# Fitting a minibinder to mitochondrial thioredoxin

How does a small helical protein grip a surface where greasy side chains lie among hydroxyls, carboxylates and bare backbone? Covering the first kind sheds water profitably, while burying the others costs energy unless they find partners. That was the problem posed by bovine mitochondrial thioredoxin. Every structure and binding outcome here was computed, not measured.

The target: TTFNIQDGPDFQDRVVNSETPVVVDFHAQWCGPCKILGPRLEKVVAKQHGKVVMAKVDIDDHTDLALEYEVSAVPTVLAMKNGDVVDKFVGIKDEDQLEAFLKKLIG

The starting binder, of 63 residues: RSIIEYFKRVASKKAFEYYLIALNIGEDDLDELLLLDDDVDEITYWQAKFLYHMAKKLEEKEQ

In silico complex, binder last:
């Protein structure tokens, strides 16, 4: 399941308070690599049978979230579990790397 | 407190330097300079652009 974060309460409910691990994709419209990573990550997440969800955060709409989580580039993907950031990467990853990233998160 | 201190903490030195340059020359000229610099990798490139766009968004909110 993939969804776009709409505001702070939405992020709180669907990411921070999620009972399922969440990958958070910080992206922007001006970011070419984001347009490649996003669909690729969505595909890999779909393969996990609901064991992980994907939240998409447009940094131009959510500067406060980008600052709060100390994002310094796009694309940045955070792995979050129980409201905590447990892993992070910056830049494009291929499907094998994304599968490995998710496997660590799902555990 | 200062966004400049935040940028220095979270971004590479190279990315921060190009961000400062971009404040004077604009994004289009920034992209050209970044593409010409062999020492700039893809992550540094997108950090510089991130800082530029973030700063612009924060300025808009302060007004």
């Amino acid at each position: 399941t993939t969804f776009n974060i709409q505001d702070g309460p939405d992020f709180q409910d669907r990411v921070v308070n999620s009972e399922t691990p969440v990958v958070v994709d910080f992206h922007a419209q001006w970011c070419g690599p984001c347009k490649i990573l996003g669909p690729r990550l969505e595909k890999v997440v779909a393969k996990q049978h609901g064991k992980v969800v994907m939240a998409k955060v447009d940094i131009d709409d959510h500067t406060d979230l980008a600052l709060e989580y100390e994002v310094s580039a796009v694309p940045t993907v955070l792995a979050m579990k129980n409201g905590d950031v447990v892993d992070k990467f910056v830049g494009i990853k291929d499907e094998d790397q994304l599968e490995a990233f998710l496997k660590k998160l799902i555990g | 407190r200062s966004i400049i201190e935040y940028f220095k903490r979270v971004a590479s030195k190279k990315a921060f330097e190009y961000y400062l340059i971009a404040l004077n020359i604009g994004e289009d000229d920034l992209d050209e300079l970044l593409l010409l610099d062999d020492d700039v990798d893809e992550i540094t490139y997108w950090q510089a652009k991130f800082l530029y766009h973030m700063a612009k968004k924060l300025e808009e909110k302060e007004q």

Each mutant was made from the best binder so far, which I'll call the parent.

## Helix 1 and the target's Ser72

We begin with Val10Ile/Tyr18Leu/Leu35Glu. Only Val10 had touched the target, resting on Ser72 and hydrogen-bonding to it through its backbone. The predicted interaction gained strength, and this mutant became the parent. Ile10 kept the packing without the bond, while binder Gln47 bonded to the backbone of target Ser72, and binder Tyr6 switched its bond from the backbone of target Val71 to that of Leu67. Perhaps the larger side chain reseated the helix, though the distant replacements may have contributed.

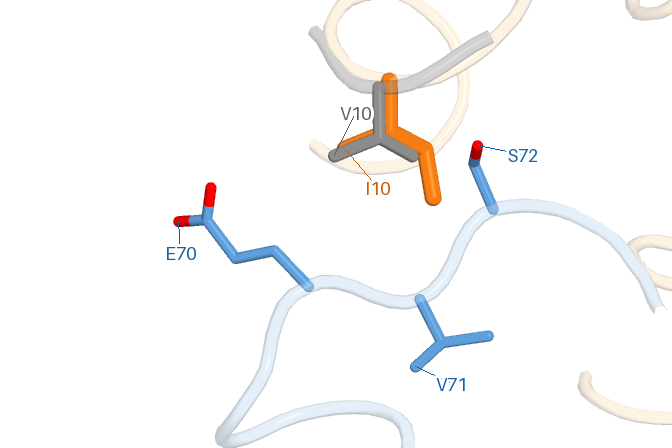
Val10Ile beside target Glu70, Val71 and Ser72, with the old side chain gray, the new one orange and target residues blue. Here and below, any dashes link polar atoms that lie close in one sampled model; the text counts only contacts that most of the models share.

## Along helix 4

In Phe50Met/His53Leu/Met54Val, Phe50 had covered target Ile59, Val71, Ser72 and Ala73; His53 had met target Trp30; and Met54 had reached target Thr63, Ala66 and Leu67. The mutant behaved as a severely compromised binder in the prediction. It could not be placed reliably on the target, plausibly because removing two rings and shortening a neighbor left too little packing surface.

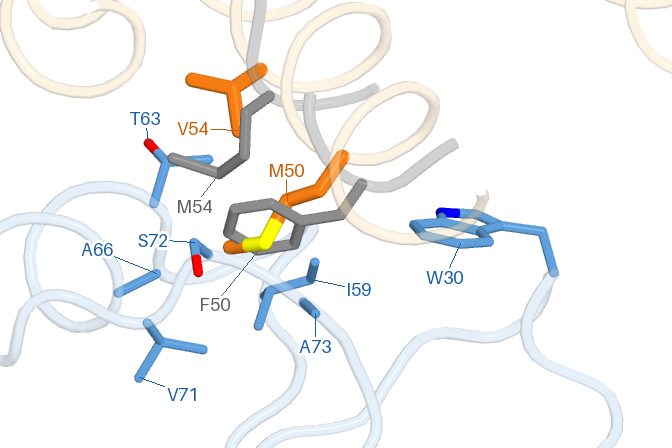
Phe50Met and Met54Val with target Trp30, Ile59, Thr63 and Val71 to Ala73.

Next came Gly26Ser/Tyr52Trp/Lys61Glu, where only Lys61 had a partner, hydrogen-bonding to target Thr63. The computed consequence was roughly preserved binding, and the parent stayed. Glu61 also bonded to Thr63, presumably because a hydroxyl can both donate and accept.

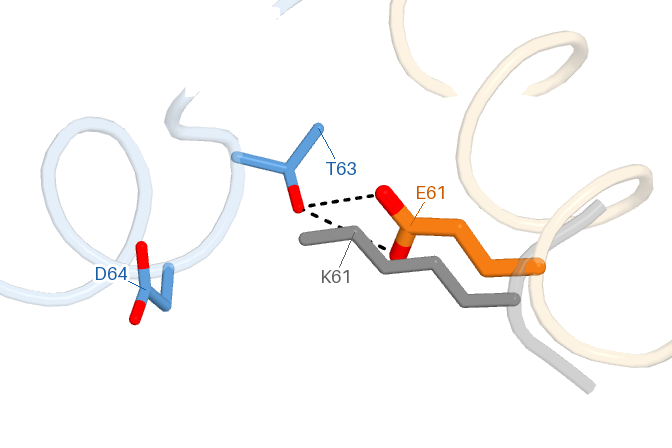
Lys61Glu beside target Thr63 and Asp64.

Tyr6His/Met54Ile changed two neighbors of target Leu67: the tyrosine bonded to its backbone, and the methionine that also met Thr63 and Ala66. The modelled interaction gained a little strength, and both replacements were carried forward. His6 lay against Leu67 without the bond, while Ile54 exchanged target Ala66 for Ile59. A branched side chain may have suited that hydrophobic patch, but neither replacement was tested alone.

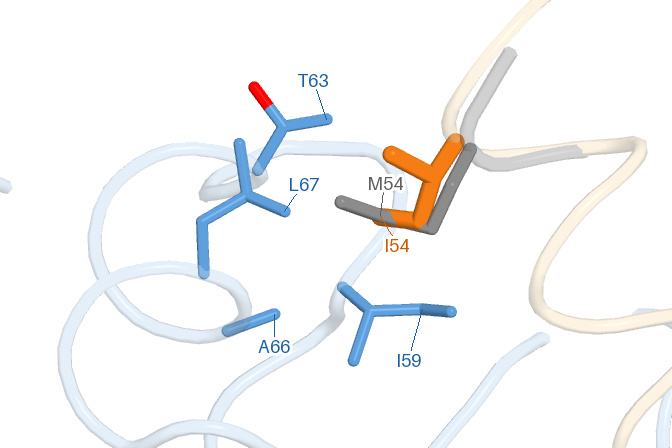
Met54Ile among target Ile59, Thr63, Ala66 and Leu67.

## Around the target's Glu70, Trp30 and Val90

Now consider Ser12Pro/Leu23Lys/Leu36Glu, at positions with no lasting target contact. This mutant was predicted to be a compromised binder. The new residues made no steady contacts either, yet binder Ile3, Arg9 and Ile10 let go of target Leu67, Glu70 and Ser72, respectively. Proline in the adjoining loop may have displaced helix 1, or the new charges may have unsettled the fold.

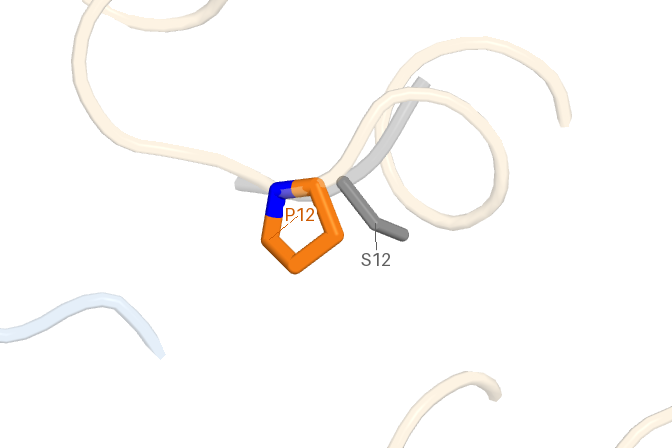
Ser12Pro, with no target residue near enough to draw.

Arg9Tyr/Trp46Val/Ile54Ser replaced an arginine salt-bridged to target Glu70, a tryptophan lying across target Trp30, Cys31 and Pro33, and the isoleucine beside target Ile59. The expected consequence was greatly weakened binding. No trustworthy docking emerged. Giving up a charge pair and hydrophobic bulk together was probably too much.

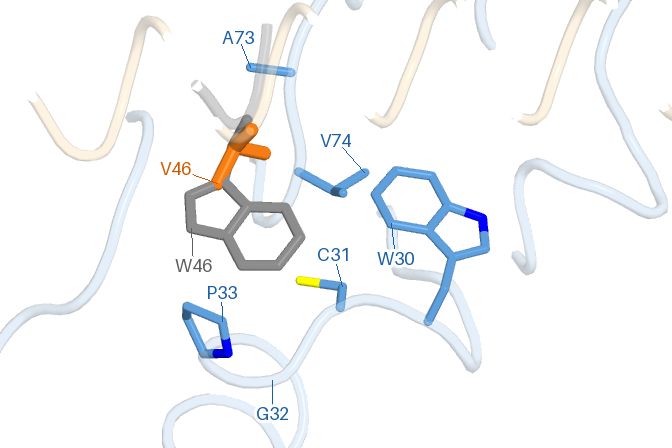
Trp46Val with target Trp30 to Pro33, Ala73 and Val74.

In Arg1Gln/Asp29Glu/Ile43Leu, only Ile43 had reached the target, just grazing Val90. The predicted interaction gained strength, giving us a new parent. Leu43 merely brushed target Ala73 and Val90, and the other two stayed clear, so the contacts don't explain the gain.

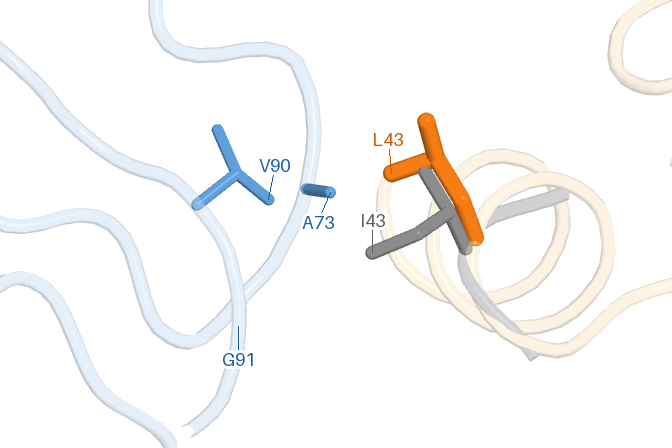
Ile43Leu near target Ala73, Val90 and Gly91.

## The center and end of helix 4

Take Ile10Val/Leu18Lys/Phe50Asn. Ile10 had rested on target Ser72, Leu18 had no partner, and Phe50 had spanned target Ile59, Ala66 and Val71 to Ala73. In the model, this mutant behaved as a much poorer binder. The binder shifted, with Asn50 meeting target Trp30, Ala73 and Val74 and bonding to Val74's backbone. The salt bridge to target Glu70 vanished. A small amide apparently could not substitute for the ring, although it was not the only change.

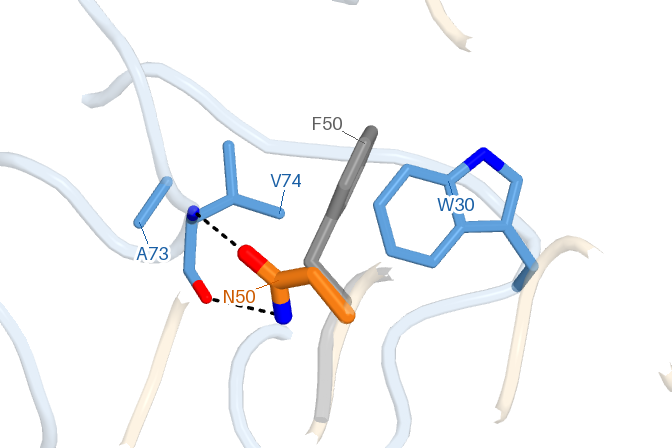
Phe50Asn near target Trp30, Ala73 and Val74, with the old binder laid onto the new pose.

Asn24Asp/Ile25Lys/Lys61Glu combined two positions away from the interface with the lysine bonded to target Thr63. The computed consequence was sharply weakened binding. This time Glu61 found no steady partner, and binder Arg9 and Lys57 left target Glu70 and Asp60. Since Glu61 had been tolerated earlier, I suspect the new charges on helix 2.

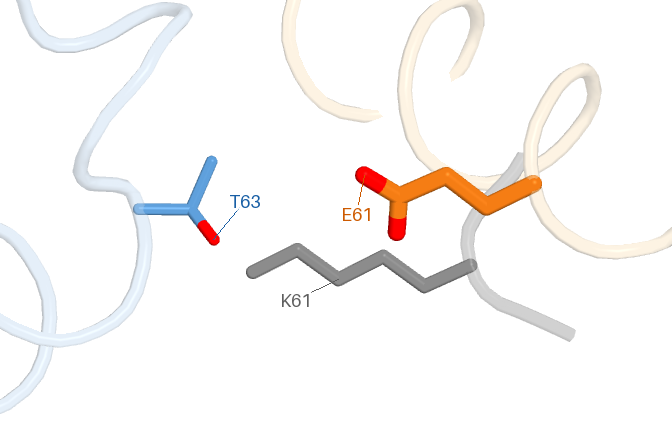
Lys61Glu with target Thr63.

Leu33Ile/Lys61Glu changed that same lysine alongside a leucine with no target contact. The modelled interaction kept about the strength of the parent, which was retained. Glu61 bonded to target Thr63 despite the like charge of nearby Asp64, supporting that suspicion about helix 2.

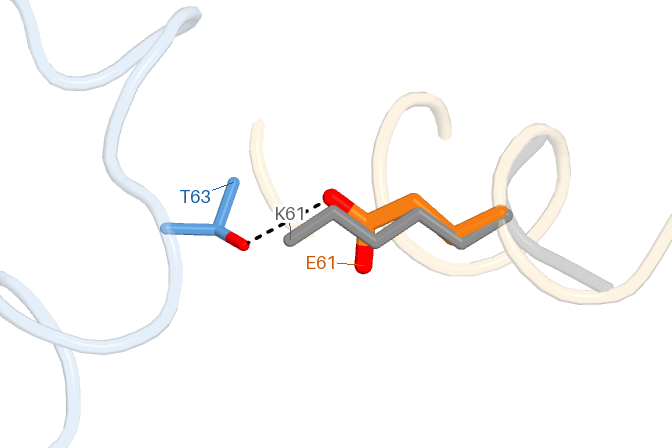
Lys61Glu beside target Thr63.

## From the target's Leu67 to its Trp30

In His6Tyr/Leu43Ile/Ile54Phe, His6 had touched target Leu67, Leu43 had skimmed Ala73 and Val90, and Ile54 had met Ile59 and Thr63. The mutant was predicted to be a weaker binder. Tyr6 regained its backbone bond and Ile43 settled on Val90, but Phe54 covered target Thr63, Ala66 and Leu67 while missing Ile59. Its ring may have crowded binder Phe50, which lost target Ala66, though the two reversions could also matter.

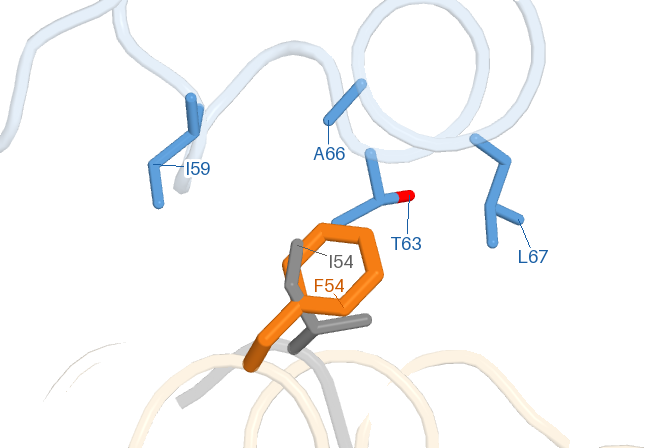
Ile54Phe among target Ile59, Thr63, Ala66 and Leu67.

Ile3Lys/Leu43Val/Lys49Leu altered that lightly engaged leucine, plus Ile3 on target Leu67 and Lys49 on target Trp30. The expected consequence was far weaker binding. Leu49 still met Trp30, but Lys3 and Val43 had no steady partners, and binder Trp46 lost target Trp30 and Cys31. A charge probably suited Leu67 poorly, and the helix 4 replacements may have disturbed the binder's tryptophan.

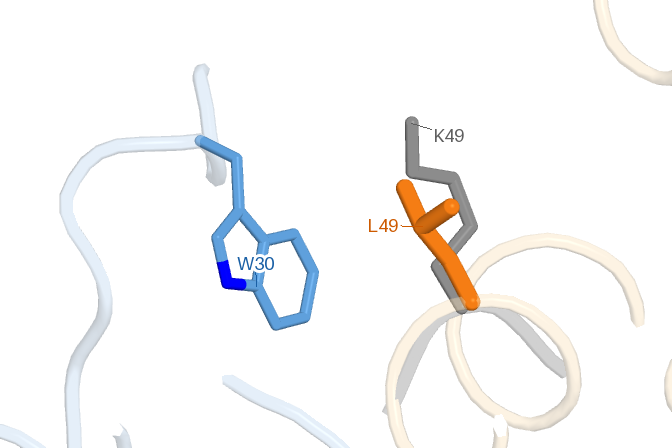
Lys49Leu beside target Trp30.

Ile3Met/Ile54Val exchanged the isoleucine on target Leu67 and the one on Ile59 and Thr63. The predicted interaction lost strength against the parent. Met3 made no lasting contact, and Val54 touched target Thr63 and Leu67 but not Ile59. Both replacements were hydrophobic, so shape and reach seemed to count too.

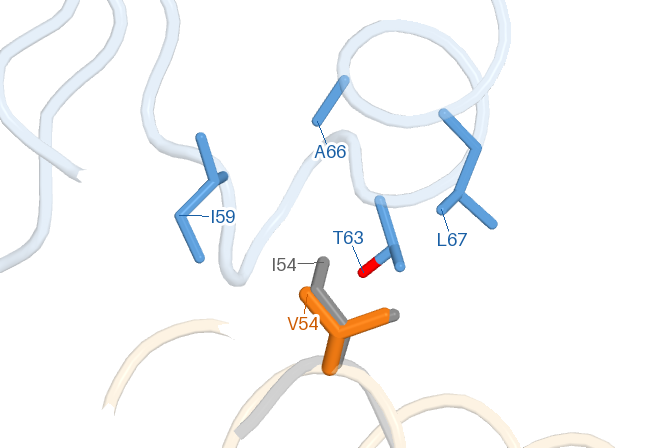
Ile54Val among target Ile59, Thr63, Ala66 and Leu67.

In Trp46Ala/Gln47Met, the tryptophan had covered target Trp30, Cys31 and Pro33, and the glutamine had bonded to target Ser72. This mutant behaved as a compromised binder in the model. Ala46 only grazed target Ala73 and Val74, while Met47 leaned on Ser72 without bonding. Losing the ring, the bond or both likely explains it.

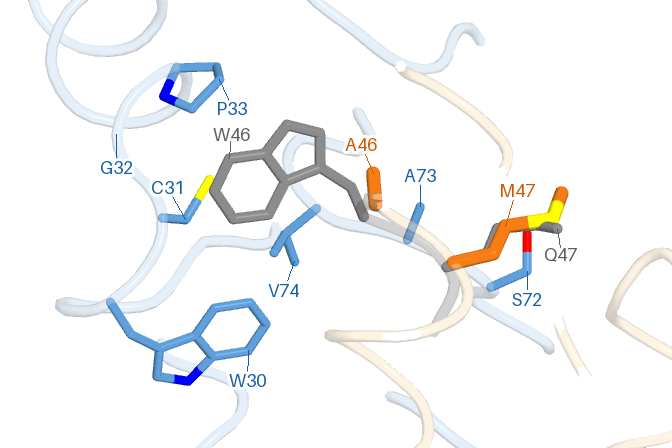
Trp46Ala and Gln47Met with target Trp30 to Pro33 and Ser72 to Val74.

## The whole interface

The best design combined Val10Ile/Tyr18Leu/Leu35Glu, Tyr6His/Met54Ile and Arg1Gln/Asp29Glu/Ile43Leu. It was predicted to bind far better than the start, with moderate confidence in its interface.

Its sequence: QSIIEHFKRIASKKAFELYLIALNIGEDELDELLELDDDVDELTYWQAKFLYHIAKKLEEKEQ

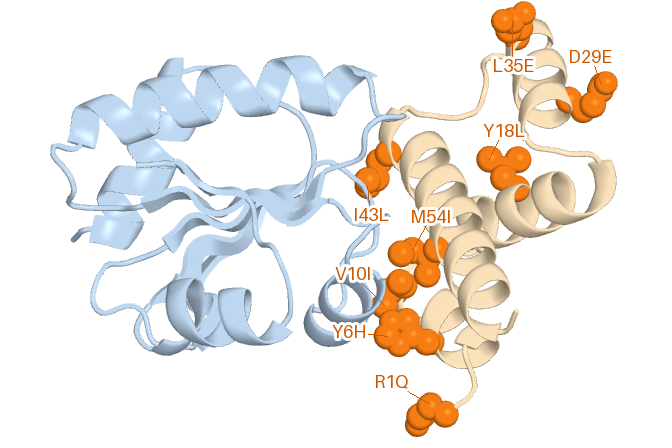
The final complex, with the target pale blue, the binder pale orange and side chains that differ from the start as orange spheres.

So what does this target want? Replacements always came in groups, so these preferences are inferences. On binder helix 4, the predictions favored aromatic rings: Trp46 against target Trp30, Cys31 and Pro33, and Phe50 between target Ile59 and the loop around Ser72. They favored isoleucine at binder position 54, reaching target Ile59, and perhaps leucine at 43. Polar side chains suited the target's hydroxyls, with binder Gln47 serving Ser72 and either lysine or glutamate at 61 serving Thr63.

On binder helix 1, they favored Ile3 and His6 against target Leu67, Arg9 paired with target Glu70, and Ile10 on target Ser72. They argued against shrinking the aromatic anchors, resizing position 54, charging position 3, or assuming that prolines and charges away from the interface come free.